Design review of a minibinder against legumin type B

The target was legumin type B from Vicia faba: GLEETICSLKIRENIAQPARADLYNPRAGSISTANSLTLPILRYLRLSAEYVRLYRNGIYAPHWNINANSLLYVIRGEGRVRIVNSQGNAVFDNKVRKGQLVVVPQNFVVAEQAGEEEGLEYLVFKTNDRAAVSHVQQVFRATPADVLANAFGLRQRQVTELKLSGNRGPLVHPQSQSQSN

The starting binder was: DEDEELMEELFAGYAYGLNDDQAKKARKAARKIADIIQDAIENDEILSDDDQIEEFKDRLRELRDVFREAQQ

Folding the sequences together gives this model.
Amino acid sequence: GLEETICSLKIRENIAQPARADLYNPRAGSISTANSLTLPILRYLRLSAEYVRLYRNGIYAPHWNINANSLLYVIRGEGRVRIVNSQGNAVFDNKVRKGQLVVVPQNFVVAEQAGEEEGLEYLVFKTNDRAAVSHVQQVFRATPADVLANAFGLRQRQVTELKLSGNRGPLVHPQSQSQSN
Amino acid sequence: DEDEELMEELFAGYAYGLNDDQAKKARKAARKIADIIQDAIENDEILSDDDQIEEFKDRLRELRDVFREAQQ
Repeated sequence: GLEETICSLKIRENIAQPARADLYNPRAGSISTANSLTLPILRYLRLSAEYVRLYRNGIYAPHWNINANSLLYVIRGEGRVRIVNSQGNAVFDNKVRKGQLVVVPQNFVVAEQAGEEEGLEYLVFKTNDRAAVSHVQQVFRATPADVLANAFGLRQRQVTELKLSGNRGPLVHPQSQSQSN
Repeated sequence: DEDEELMEELFAGYAYGLNDDQAKKARKAARKIADIIQDAIENDEILSDDDQIEEFKDRLRELRDVFREAQQ
């Protein structure tokens, strides 16, 4: 009835507004998620979705879906998408543009970087109504420093710097080149 | 443009009193989308071709049509 109509309108406004996104970085972009917790019909469809908006040069840091395959459809702009399989080999590394459709299998690592002129906007459909995503910064932040130092042959200071970079979150803007050299 | 409107309408979602027939149609379309993904994975196809893109969009239009029906 009317209650359902009002509810639908509020959901549309919330998802479309960048400031109400699940993840937001004012320089890099936003990610909005729809799953069965917010839209019960998705449990019946066994799907969830993400709407990703990357501003010019914005980066979605390496991440992977732990319980779903996904389908990425570019709705505006262009950018680079790199996909790496579970063996560590790149299986895709190309520019994608409006109208293109890319499959990202479960557990393959993907990263996206928007182009410098128009950014990159895309929708991701995922084959789980409660799809979950992990990203590389979380893993490094959460792993004990001595474990990382031994695993990579790094000194403690290098590990500390790596773990601190993980506090930026998964949407990042590229650092400008500096004259440090 | 038509792709942007289709995606915005679907992504916005609709709160949802689907009857049994509408629910079955929606689930069938969603399953076919999942089949597109599974077929691509089985054939090691990351970038979809034009036929796969059109099939995907047809399934999205079916979902949109069911959701529009439910609002009437």

Nothing was measured here; all structures and outcomes were computed predictions.

In the first trial, the A12L/A30V/I33D edits were predicted to compromise affinity severely. In the starting design, which served as the template, binder Ala30 in helix 2 rested against target Leu45 and Leu47, while binder Ala12 grazed target Ile11 and Ile15, and binder Ile33 grazed target Leu71. The variant could not be placed reliably on the target. An aspartate beside a leucine was a plausible liability, but the edits were not separated.

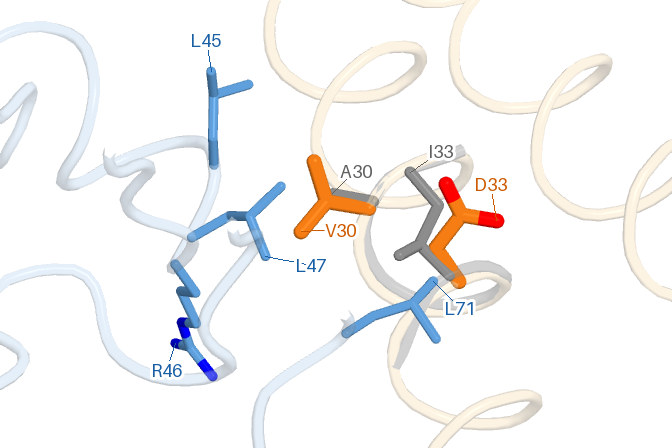
A30V and I33D near target Leu45, Leu47 and Leu71, with old side chains gray, new ones orange and target residues blue. In every panel, a dashed line is a polar contact in that particular model; some don't hold up in repeat predictions, and the text doesn't count them.

A12E seemed to hurt predicted binding. The alanine's light touch on target Ile11 and Ile15 disappeared, and the glutamate found no steady partner. This spot on helix 1 probably faced too nonpolar a surface for a carboxylate.

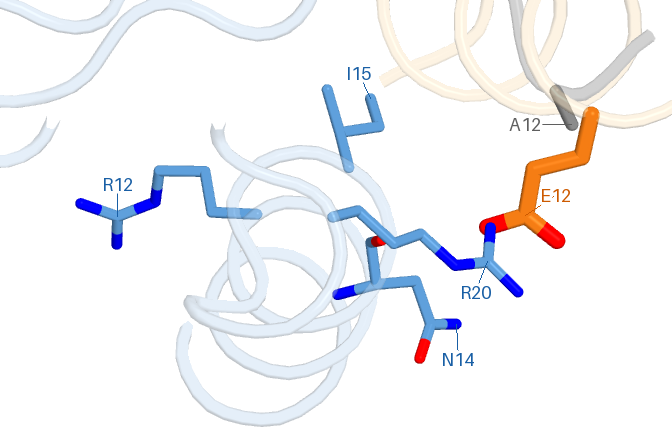
A12E beside target Arg12, Ile15 and Arg20.

With E45D, modelled recognition of the target deteriorated sharply. Binder Glu45, in the loop between helices 2 and 3, had only brushed target Val103, yet shortening it by a methylene left the binder without a dependable placement. The contacts did not explain this.

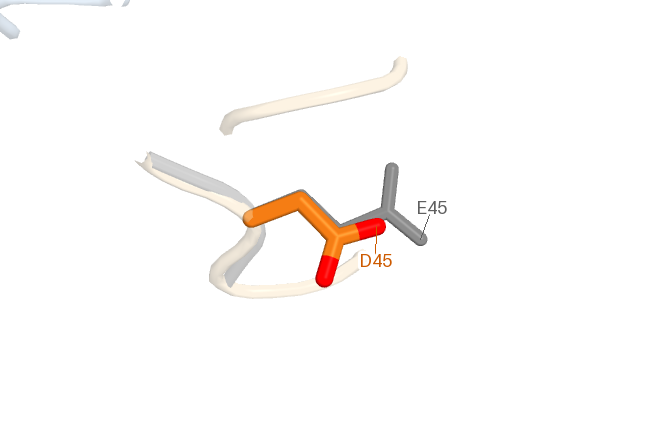
E45D in the binder, with no target residue near enough to draw.

The R27N/I37V/I41S edits greatly weakened predicted affinity. Along helix 2, Arg27 had lain against target Tyr44, Ile37 against target Asn69, Ser70 and Leu71, and Ile41 against target Asn69, Val103 and Pro105. No convincing complex emerged. Every replacement was smaller, suggesting lost packing, though no single edit could be blamed.

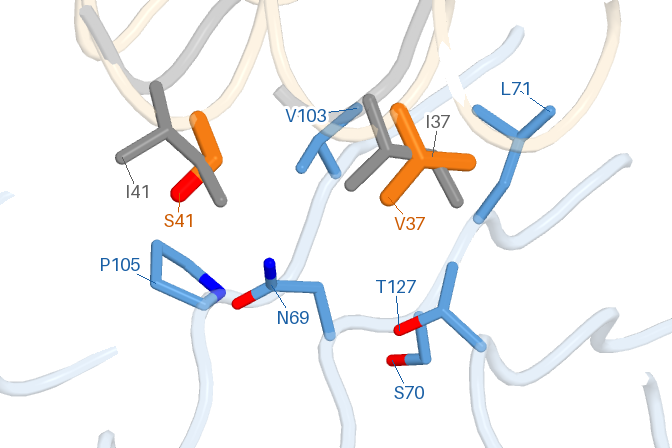
I37V and I41S near target Asn69, Leu71, Val103 and Pro105.

E4G appeared to harm binding in the model. Binder Glu4 in helix 1 had formed a salt bridge with target Arg76; glycine held no steady contact, and the binder sat differently. Either the lost charge pair or glycine's tendency to loosen a helix could have been responsible.

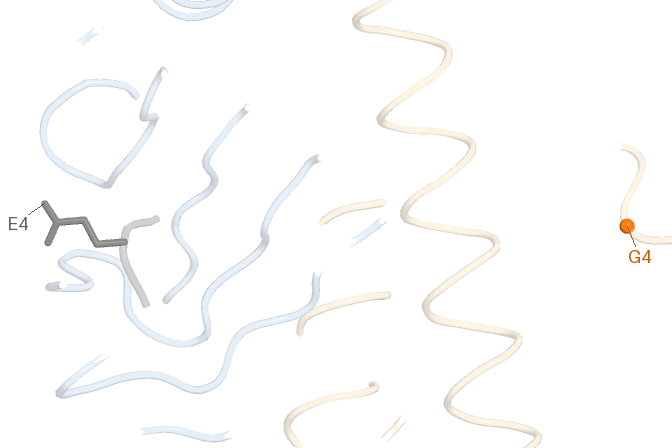
E4G with the old binder laid onto the new pose and no target residue near enough to draw.

When L47F/I53T/F56Q was made, predicted recognition fell steeply. In helix 3, Phe56 had nestled among target Leu71, Tyr73, Leu101 and Phe125, and Ile53 had also met target Leu101. Binder Leu47, in the preceding loop, had skimmed target Phe92 and the strand from Gln100 to Val102. The variant's position was uncertain. Polar side chains probably suited this hydrophobic patch poorly, although the bulkier loop residue may have contributed.

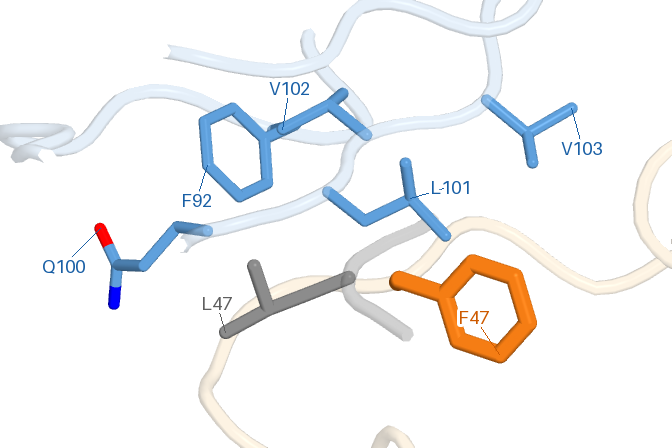
L47F near target Phe92, Gln100 and Val102.

The E4K/I33V/L60P edits were predicted to cost a great deal of affinity. They reversed the charge facing target Arg76, trimmed the side chain grazing target Leu71, and replaced the leucine resting on target Phe125. No trustworthy arrangement resulted. Charge repulsion and a proline disrupting helix 3 were both reasonable explanations.

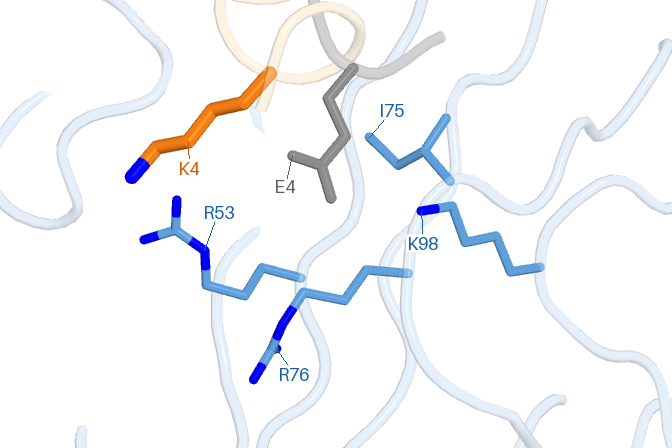
E4K near target Arg53, Arg76 and Lys98.

L18M/A40F/I53Y seemed to damage computed binding badly. Binder Leu18, Ala40 and Ile53 had contacted target Ile41, Val103 and Leu101, respectively, and the variant could not be positioned with confidence. The aromatic rings may have crowded sites that fitted smaller side chains, but neither was tried alone.

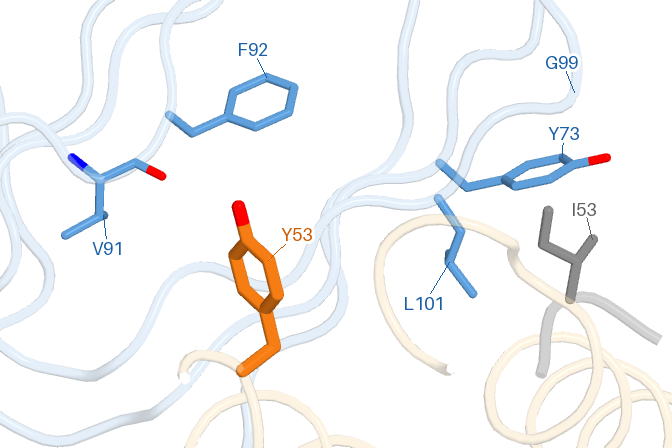
I53Y near target Tyr73, Phe92 and Leu101, with the variant laid onto the earlier design's pose.

With F56I alone, modelled recognition deteriorated greatly. Isoleucine kept the position hydrophobic, yet without the ring that had met target Leu71, Tyr73, Leu101 and Phe125, the binder had no reliable placement. This patch of target strands apparently needed the reach or flat face of an aromatic side chain.

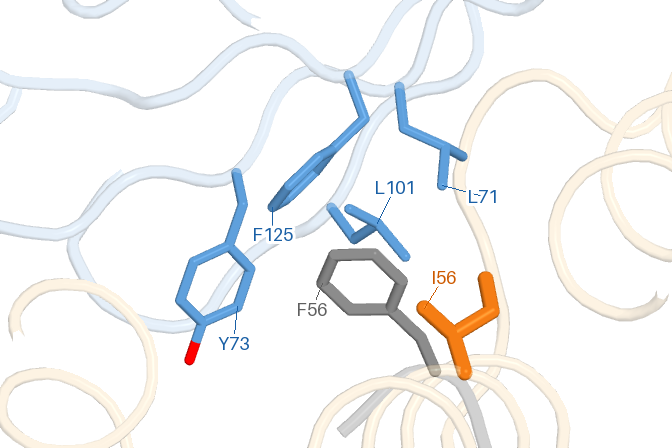
F56I among target Leu71, Tyr73, Leu101 and Phe125.

The L18I edit lowered predicted affinity. From the loop after helix 1, isoleucine still contacted target Ile41 as leucine had, but elsewhere binder Met7 lost its contact with target Tyr73. Branching closer to the backbone may have shifted the loop and the adjoining helix.

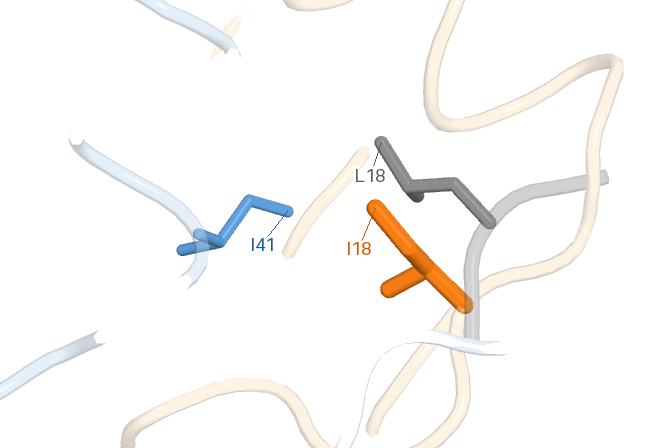
L18I beside target Ile41.

A23L appeared to impair binding in the prediction. Binder Ala23 in helix 2 had touched target Tyr44, and leucine kept that contact while also reaching target Ile41. The added contact did not explain the loss, though a small residue may have let the helix seat better. The starting design remained the template.

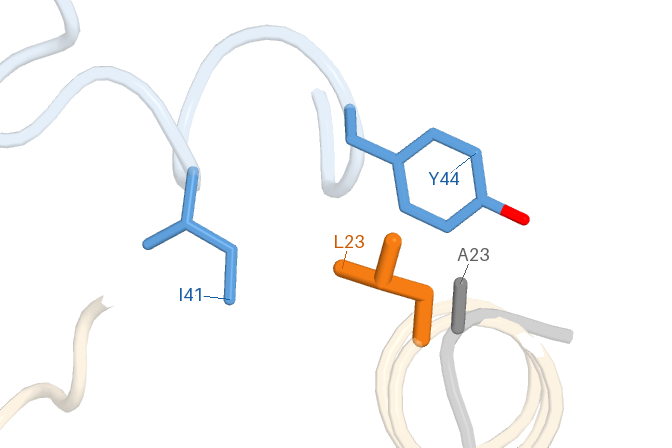
A23L beside target Ile41 and Tyr44.

Once A34K/S48L/F56Y was made, predicted recognition improved greatly. Binder Ala34 in helix 2 had scarcely reached target Thr127, whereas lysine lay along target Leu47 and Thr127 and hydrogen-bonded to the backbone of target Leu45. In the loop, binder Leu48 gave up serine's side-chain hydrogen bond to target Leu101, but kept the backbone pairing and packing there and extended to target Val103. Binder Tyr56 retained the phenylalanine's neighbours. Fuller coverage of nonpolar surface probably helped, although no edit could be credited alone. All three were carried into the new template.

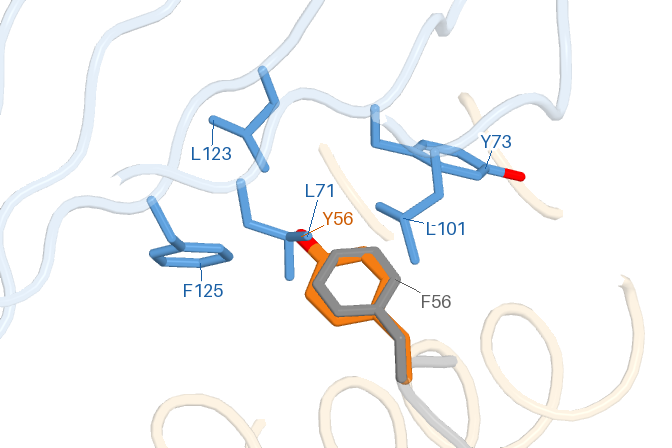
F56Y among target Leu71, Tyr73, Leu101 and Phe125.

The I37L/L47I/Y56E edits heavily compromised predicted affinity relative to that template. Binder Leu37 added target Ser70 and Val103 to its existing contacts, and binder Ile47 traded target Gln100 for Phe92 and Val102. Binder Met7 and Phe11 also gained contacts. Glutamate at binder position 56, however, lost target Tyr73 and Phe125 while staying against Leu71 and Leu101. A charge replacing the ring in this hydrophobic patch was the likeliest cause, consistent with the ring's importance in F56I.

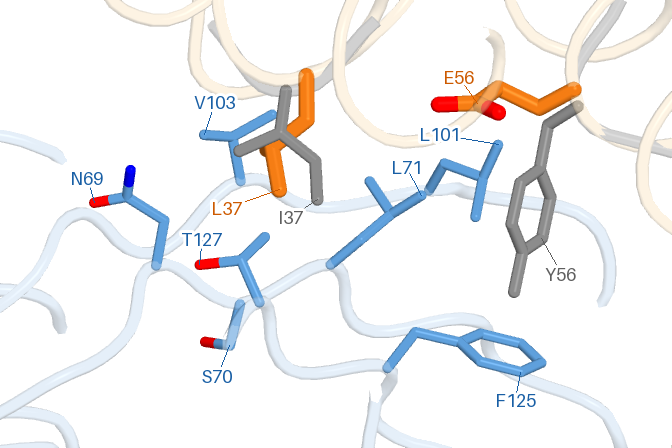
I37L and Y56E near target Asn69, Leu71, Leu101 and Phe125.

M7L/K34S/Q38D seemed to matter little for predicted binding, and the template was kept. Binder Leu7 held on to target Ile75 and exchanged Tyr73 for Tyr51. Binder Ser34 lost the lysine's hydrogen bond and only skimmed target Leu47 and Thr127, while binder Asp38 grazed target Asn69 as glutamine had. Binder Arg27 gained contact with target Arg46. The lysine's hydrogen bond thus looked dispensable, unless the other changes compensated.

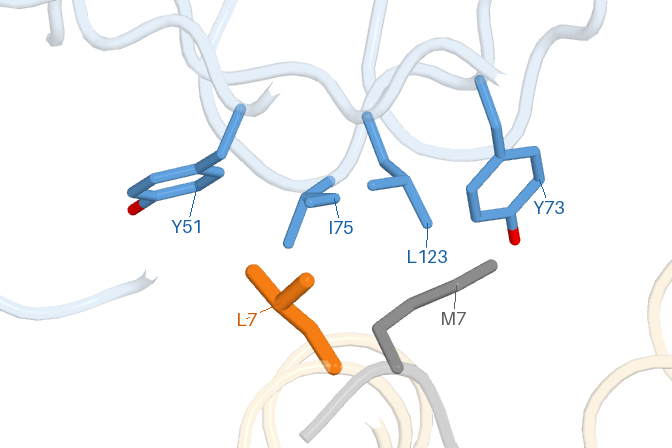
M7L near target Tyr51, Tyr73 and Ile75.

With F11W/Y16M/K34I, modelled recognition continued about unaltered, and the edits were not retained. In the template, binder Phe11 in helix 1 contacted target Ala49 and Leu123; tryptophan also covered target Ile15, Ser32 to Ala34, Glu50 and Tyr51. Binder Met16 brushed target Ser8, where tyrosine had made no steady contact. Binder Ile34 lost the lysine's hydrogen bond but lay against target Arg46, Leu47 and Thr127. Elsewhere, binder Glu4 regained its salt bridge with target Arg76, and binder Ile37 traded target Asn69 for Thr127. The wider footprint brought no net benefit, perhaps because gains and losses cancelled.

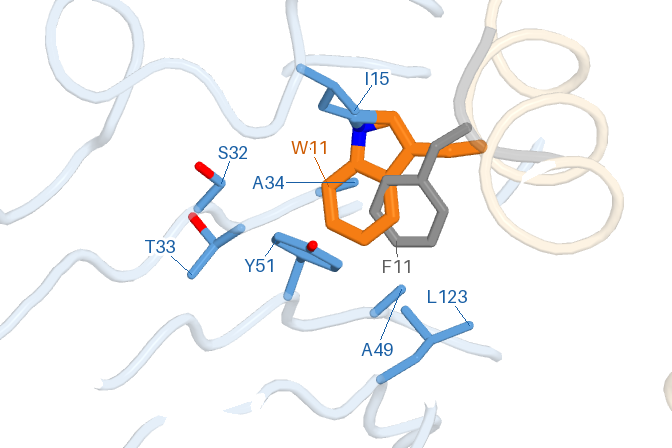
F11W among target Ile15, Ala49, Tyr51 and Leu123.

The Y14L edit boosted predicted affinity and was carried forward. Binder Tyr14 in helix 1 had lacked a steady partner, whereas leucine settled against target Leu42. Binder Glu8 gained contact with target Tyr51 and binder Phe11 with target Ile11, although binder Glu4 came near the like charge of target Glu121. The smaller aliphatic side chain probably let helix 1 fit this nonpolar surface more closely.

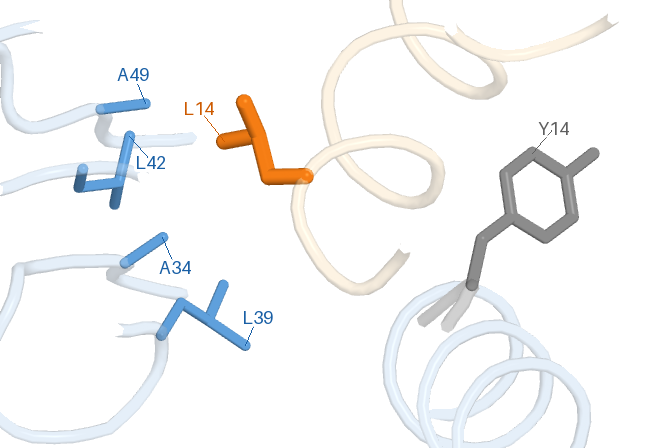
Y14L near target Leu39, Leu42 and Ala49, with the old binder laid onto the new pose.

The best design overall carried Y14L/A34K/S48L/F56Y, had a confidently modelled interface and was predicted to bind far better than the start: DEDEELMEELFAGLAYGLNDDQAKKARKAARKIKDIIQDAIENDEILLDDDQIEEYKDRLRELRDVFREAQQ

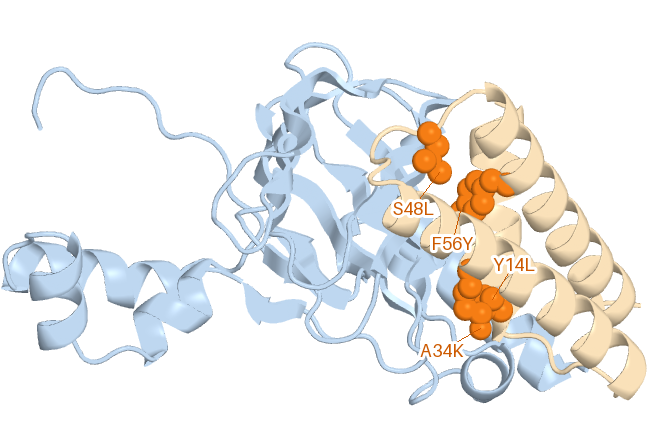
The whole final complex, with the target pale blue, the binder pale orange and the side chains changed by Y14L/A34K/S48L/F56Y as orange spheres.

Overall, the predictions favored a binder that covered the target's hydrophobic strands and neighbouring helices. The clearest side-chain preferences were an aromatic ring at binder position 56, facing target Leu71, Tyr73, Leu101 and Phe125, and leucine at position 14, facing target Leu42. Binder Ile46 and Leu48 combined nonpolar packing with backbone hydrogen bonds to target Val103 and Leu101. Binder Met7, Phe11, Ile37, Ile41, Ile53 and Leu60 supplied further hydrophobic contact, though none was varied alone. Within combined edits, the binder tolerated leucine at position 7, tryptophan at 11, and serine or isoleucine at 34.

The predictions also favored keeping binder Glu4, Ala12, Leu18, Ala23 and Glu45 over the replacements tried. They argued against removing the ring at position 56, charging position 12 or enlarging position 23, and, less cleanly, against glycine or proline within the helices. Extra contacts alone were a poor guide to better predicted binding.